User: The target is a bacterial protein with a FeoA-like domain, a family associated with ferrous iron transport. Where does this antibody Fv meet it?

Target: MSGYQNKKMRLSQLKVGSKGIVKEFTDLEMSIKLMEMGCLPGEEVKVERIAPMGDPIAINVAGYQLSLRMREASTIILL

Starting Fv: VH: QITLKESGPTLVKPTQTLTLTCTFSGFSPDIDRVRDSWIRQPPGKALEWLALIDWEDEKFNNPSLKSRLTVTKDTSKNQVVLTMTNMDPVDTATYYCARFLVDTKKSYWGQGTLVTVSS VL: DIQMTQSPSSLSTSVGDRVTITCRASQGIDTYVAWYQQKPGKAPKLLIYEASILQSGVASRFSGSGSGTDFTFTISSLQPEDVATYFCQQYFFDSITFGQGTKLEIK

Predicted complex (target, then binder):
Amino acid sequence: MSGYQNKKMRLSQLKVGSKGIVKEFTDLEMSIKLMEMGCLPGEEVKVERIAPMGDPIAINVAGYQLSLRMREASTIILL
Amino acid sequence: QITLKESGPTLVKPTQTLTLTCTFSGFSPDIDRVRDSWIRQPPGKALEWLALIDWEDEKFNNPSLKSRLTVTKDTSKNQVVLTMTNMDPVDTATYYCARFLVDTKKSYWGQGTLVTVSS
Amino acid sequence: DIQMTQSPSSLSTSVGDRVTITCRASQGIDTYVAWYQQKPGKAPKLLIYEASILQSGVASRFSGSGSGTDFTFTISSLQPEDVATYFCQQYFFDSITFGQGTKLEIK
């Protein structure tokens, strides 16, 4: 299957109002912080708002709202 | 080299519609997500954000001016266009366009164009 | 709208001096503050974002700090080329607003 690329969706790429399910993380240290904030594998996340400069983003996870920097959101891979 | 250039009229009569064009050059179109803004600065006064459009054509207007502002882009010409209706002498300002690269946090501004609104 | 109250409005000091400029937000905005330098007749230049992160290519004498509502911009040792007007900018949710600016001059 060379030549085909399965594009991994990152939380930082979701539009406002879109949902995704956390699959895995690209950064070990960041993942510890994100999981402590409730961004666990299997959790549904929804992007609620994006700030005018594209950073931060407000997400809903497990019924709570979190603000993430774009660099933090970019380490979250979705299903 | 990366540049932005504002173009359009420098003198506008009250009630007329202002149209300004920002032309981008030297940017790589496929690397960063961009947000393109229009900002104005009355002589000797603070900067005021007017509007922006992002890489997916999502638009944000300053709420105090939103009924007067339209921002569009023409990707084929590398241009972003601001239209502002019902101009008034209080709208006299230097108008800037700016591009913000969301992923790398870099900011690029045009040199600005002074627009004078008078009879 | 989130208002940014910047002080002082002007400042005159000597080469080598430490310069401090402050901004206060009308509500909590975490660290979503940027600082710009604007020289006469030119567009603003971004120096600092996220309250404290220095933009690449910007001299290390510039720094920023703060979170919540109170933010500080510092030039550790003023240089002649630093004569400019400095602005804070909030970019939290919903809007972008700027402080009124601080005109910096050398005695």

Model: The site centers on the target loop from A51 to P56, flanked by strand residues and the basic R49, R69 and R71. Numbering is sequential along each chain, not by an antibody scheme. The structures are computed, so every binding effect is a prediction rather than a measurement.

User: What does light-chain Y32V do to the starting design?

Model: It is predicted to weaken binding. The CDR-L1 tyrosine rests against target P56 and R69, which valine may be too short to reach, though the variant cannot be placed reliably. The start remains the working design, the best so far, on which each step builds.

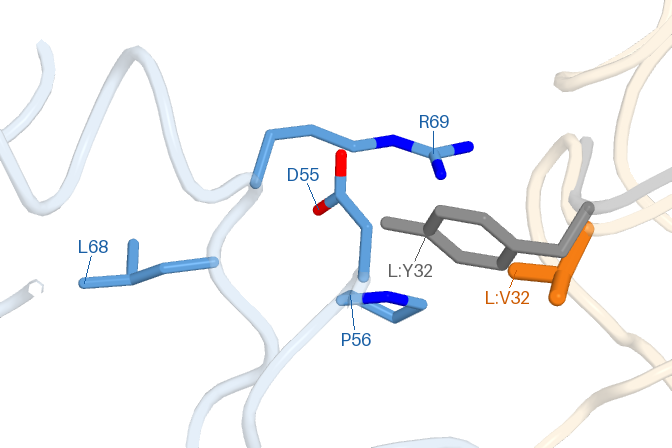
Light-chain Y32V near target P56 and R69, with the old side chain gray, the new one orange and target residues blue. These views use one predicted model apiece and draw its polar contacts as dashes; the text counts only contacts that most of the models share.

User: And light-chain I96V?

Model: Expect a weaker binder, so isoleucine stays. This CDR-L3 residue touches target P52 and M53. Valine's placement is uncertain, but losing a methyl group could loosen that nonpolar fit.

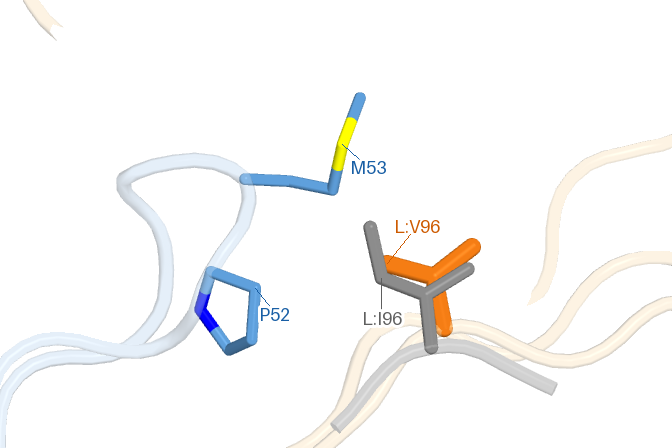
Light-chain I96V beside target P52 and M53.

User: What about light-chain Y32F?

Model: This substitution is predicted to strengthen binding and joins the working design. Phenylalanine keeps the contacts with target P56 and R69 and adds D55. Dropping the hydroxyl may let the ring settle closer against the loop.

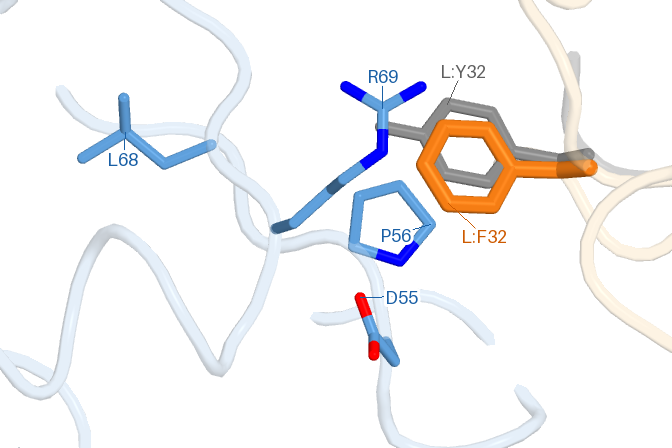
Light-chain Y32F with target D55, P56 and R69.

User: How does light-chain F32L + E50Q fare?

Model: It is expected to be a much weaker binder and is dropped. It removes both the ring and the CDR-L2 charge that forms salt bridges with target R69 and R71. No dependable structure emerges, and this step cannot separate the two losses.

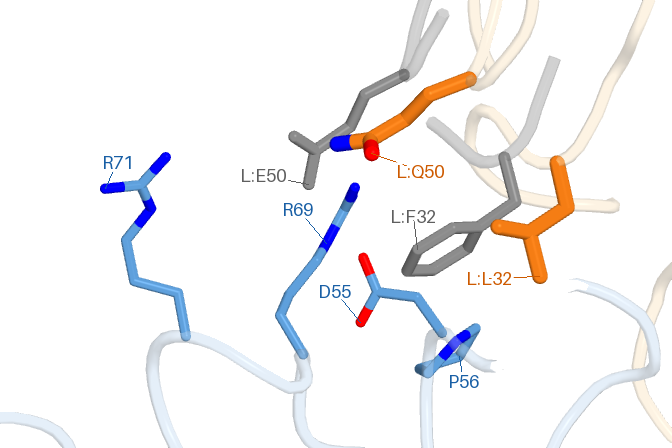
Light-chain F32L + E50Q near target P56, R69 and R71.

User: And heavy-chain E58T + F60I?

Model: The pair is predicted to weaken binding, so neither is kept. In CDR-H2, position 58 has no stable contact before or after, while 60 loses a glancing touch on target I50. Light-chain I96 also loses target M53, so the cost may be partly indirect.

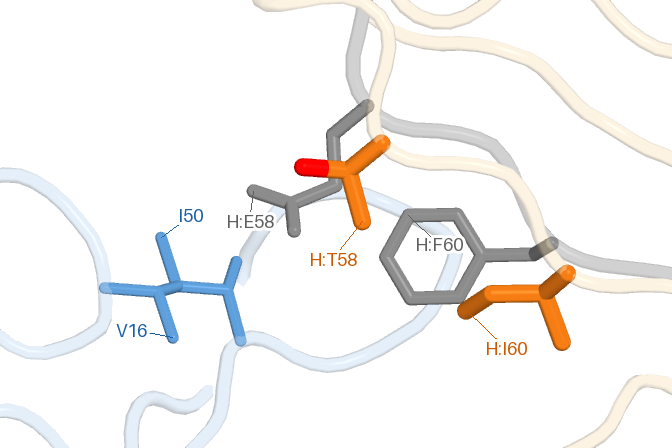
Heavy-chain E58T + F60I with target V16 and I50.

User: What does light-chain F32L do alone?

Model: Predicted binding is much weaker, so phenylalanine stays. Leucine's contacts are unresolved, but hydrophobicity alone seems insufficient: target D55, P56 and R69 apparently suit a flat ring better than a branched chain.

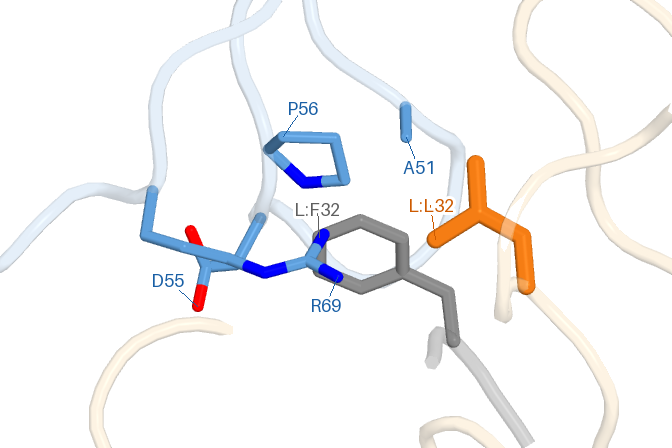
Light-chain F32L beside target D55, P56 and R69.

User: What about light-chain Y91V + F93R?

Model: Expect a far weaker binder, which is discarded. In CDR-L3, Y91 lies against target M53, while F93 covers R49, I50, A51, P56, I57 and A58. The new arrangement is uncertain, but valine offers less surface, and arginine could be repelled by target R49.

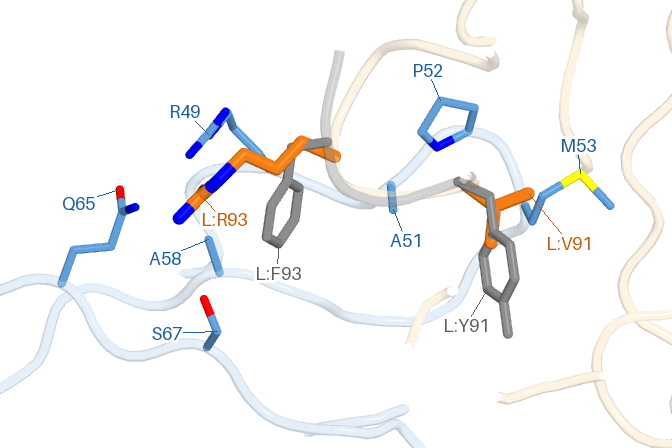
Light-chain Y91V + F93R, overlaid on the earlier design's pose, near target R49, M53 and A58.

User: And heavy-chain F60Y + light-chain F32M?

Model: Together they are predicted to weaken binding greatly, and neither carries forward. Heavy-chain F60 only grazes target I50, so losing the light-chain ring on D55, P56 and R69 is the likelier cause, although no reliable structure confirms it.

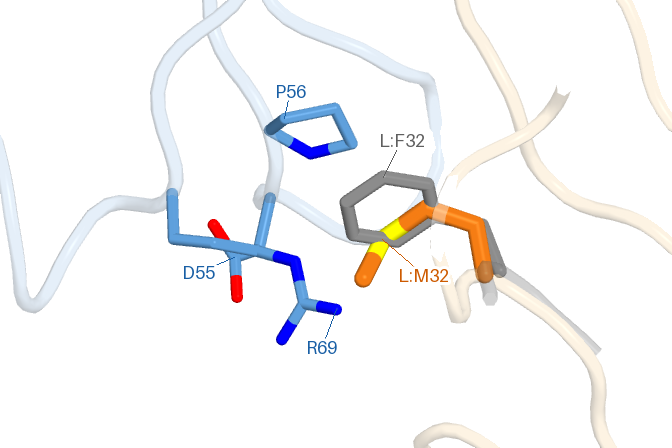
Light-chain F32M with target D55, P56 and R69.

User: How about light-chain F32D + Y91F?

Model: This is expected to be a far weaker binder and is set aside. Its contacts cannot be assigned. Phenylalanine could plausibly still meet target M53, whereas aspartate replaces a ring with negative charge near target D55.

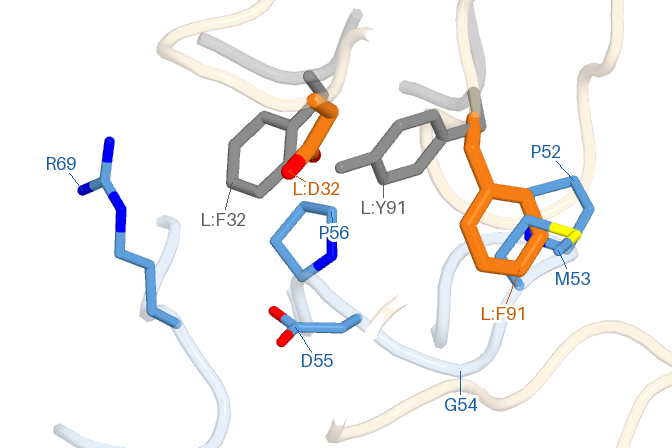
Light-chain F32D + Y91F, overlaid on the earlier design's pose, near target M53, D55 and R69.

User: What does heavy-chain E58M do?

Model: Predicted binding is essentially unchanged, so glutamate stays. Methionine reaches target V16 where glutamate has no lasting contact, but the added touch brings no evident benefit.

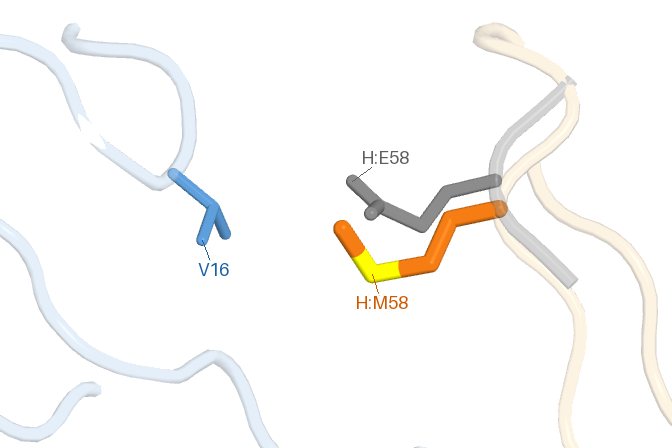
Heavy-chain E58M beside target V16.

User: And heavy-chain V102H + light-chain F93Y?

Model: The combination is predicted to weaken binding and is not kept. The CDR-H3 valine sits against target G54, and light-chain F93 covers a largely nonpolar patch. Both replacements are larger and more polar, so either might fit poorly, but their positions are uncertain.

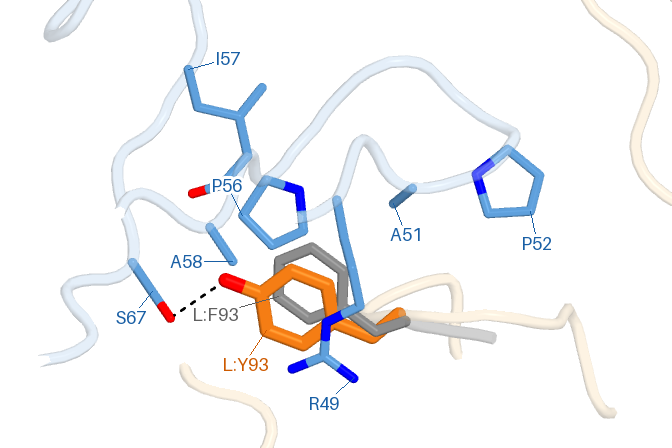
Light-chain F93Y among target R49, A51, P56 and A58.

User: What about light-chain D30Y + E50D?

Model: A much weaker binder is expected, so both originals remain. D30 forms a salt bridge with target R69, and E50 with R69 and R71. The variant has no trustworthy placement, but tyrosine removes one charge and the shorter aspartate may leave the other out of reach.

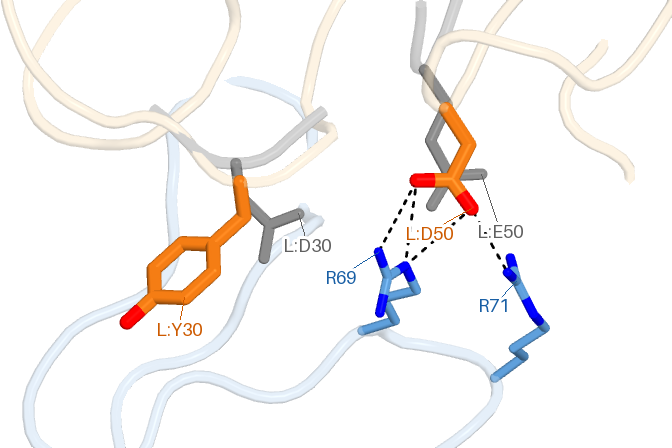
Light-chain D30Y + E50D with target R69 and R71.

User: How does heavy-chain L52I + light-chain Y91W fare?

Model: It is predicted to strengthen binding, and both enter the working design. Isoleucine keeps the CDR-H2 contact with target P52. Tryptophan keeps target M53 and adds hydrogen bonds to D55, including its backbone, which may help, though neither substitution is isolated. Elsewhere, heavy-chain V102 gains target M70, heavy-chain R35 and light-chain I96 lose their packing against P52, and light-chain F93 loses I50.

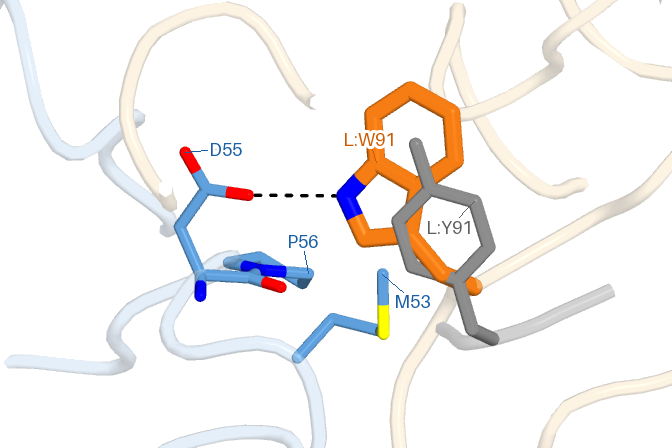
Light-chain Y91W beside target M53, D55 and P56.

User: And heavy-chain I52L + light-chain F93G?

Model: Binding is predicted to weaken sharply, so the working design stands. The modeled complex is unreliable, but leucine has already served against target P52. Suspicion therefore falls on glycine, which strips away the ring spanning target R49, A51, P56, I57, A58 and S67.

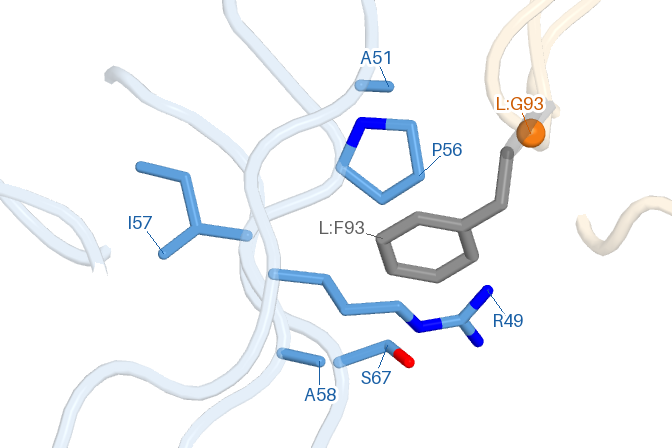
Light-chain F93G, overlaid on the earlier design's pose, near target R49, P56 and S67.

User: What about heavy-chain R35I + light-chain E50I?

Model: This variant is expected to bind far more weakly and is dropped. R35, in CDR-H1, lies against target M53. Light-chain E50 sits near the like-charged target D55 but pairs with R69 and R71. Losing those salt bridges may outweigh any relief from repulsion, though the new contacts are unknown and either substitution could be responsible.

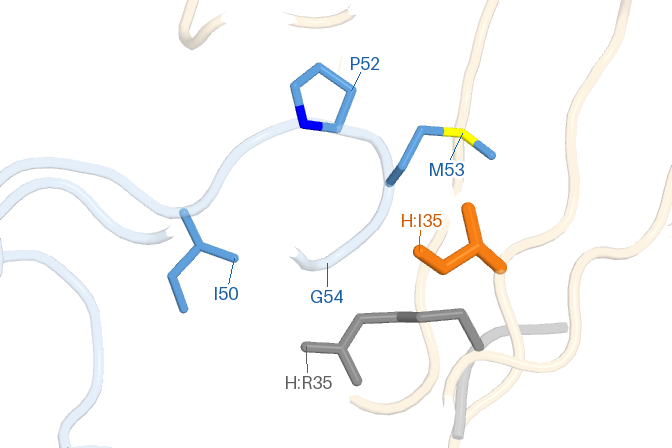
Heavy-chain R35I with target P52, M53 and G54.

User: And heavy-chain I52Y + light-chain F93E?

Model: These are predicted to weaken binding greatly, and neither stays. Tyrosine still meets target P52, but glutamate only brushes R49 and P52, giving up the ring's broad coverage, probably the main cost. Neighbors shift too, with heavy-chain R35 trading target M53 for P52 and heavy-chain V102 losing M70.

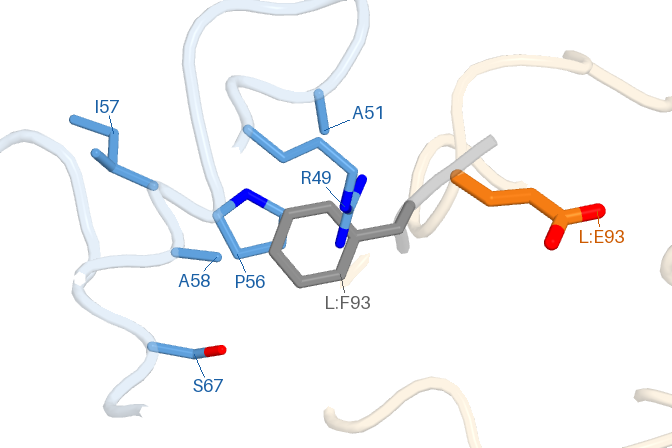
Light-chain F93E among target R49, A51, P56 and A58.

User: What does heavy-chain R33L + light-chain W91Y do?

Model: It is expected to be a stronger binder and becomes the working design. In CDR-H1, arginine touches target M70, while leucine has no persistent partner. The restored tyrosine keeps target M53 but gives up the hydrogen bonds to D55, and light-chain I96 regains target P52. These contacts do not readily explain the gain.

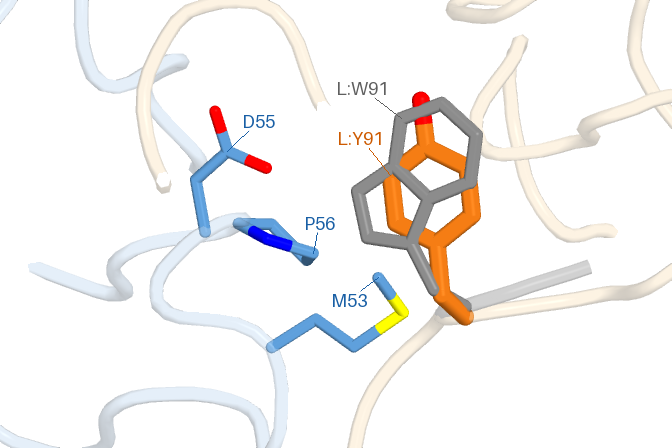
Light-chain W91Y beside target M53, D55 and P56.

User: Which design is best overall?

Model: This working design, carrying heavy-chain R33L + L52I and light-chain Y32F, is predicted to bind far more strongly than the start, and its interface is modeled with confidence. Only Y32F has its benefit isolated.

Final Fv: VH: QITLKESGPTLVKPTQTLTLTCTFSGFSPDIDLVRDSWIRQPPGKALEWLAIIDWEDEKFNNPSLKSRLTVTKDTSKNQVVLTMTNMDPVDTATYYCARFLVDTKKSYWGQGTLVTVSS VL: DIQMTQSPSSLSTSVGDRVTITCRASQGIDTFVAWYQQKPGKAPKLLIYEASILQSGVASRFSGSGSGTDFTFTISSLQPEDVATYFCQQYFFDSITFGQGTKLEIK

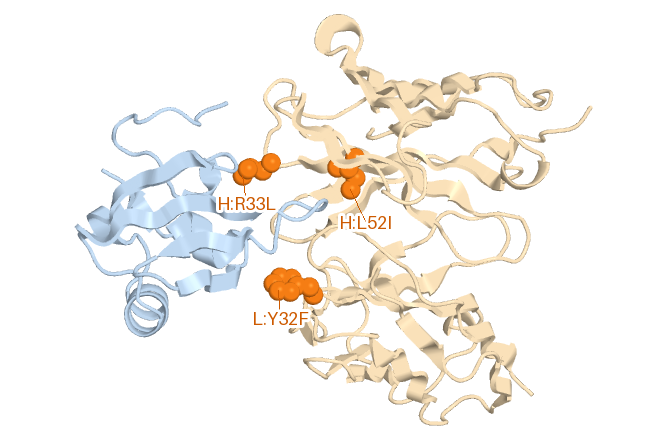
The whole final complex, with the target pale blue, the binder pale orange and side chains that differ from the start as orange spheres.

User: What does this target want from a binder?

Model: The predictions favor aromatic rings around the target loop. Phenylalanine is preferred at light-chain 32, against target D55, P56 and R69, and at light-chain 93, across R49, A51 and P56 to A58. Light-chain 91 accommodates tyrosine or tryptophan against target M53.

They also favor nonpolar cover for target P52 and M53, supplied by light-chain I96 and heavy-chain W49, I52, F60 and F100, with heavy-chain V102 on G54 and M70. Heavy-chain R35 hydrogen-bonds to the loop's backbone.

Opposite charges surround this core: light-chain D30 and E50 meet target R69, E50 also meets R71, light-chain D94 meets R49, and heavy-chain K105 meets D55.

The predictions argue against nonaromatic residues at light-chain 32 and against shortening light-chain I96. Replacing light-chain F93 or the acids facing target R69 also looks costly, although that evidence comes only from paired substitutions.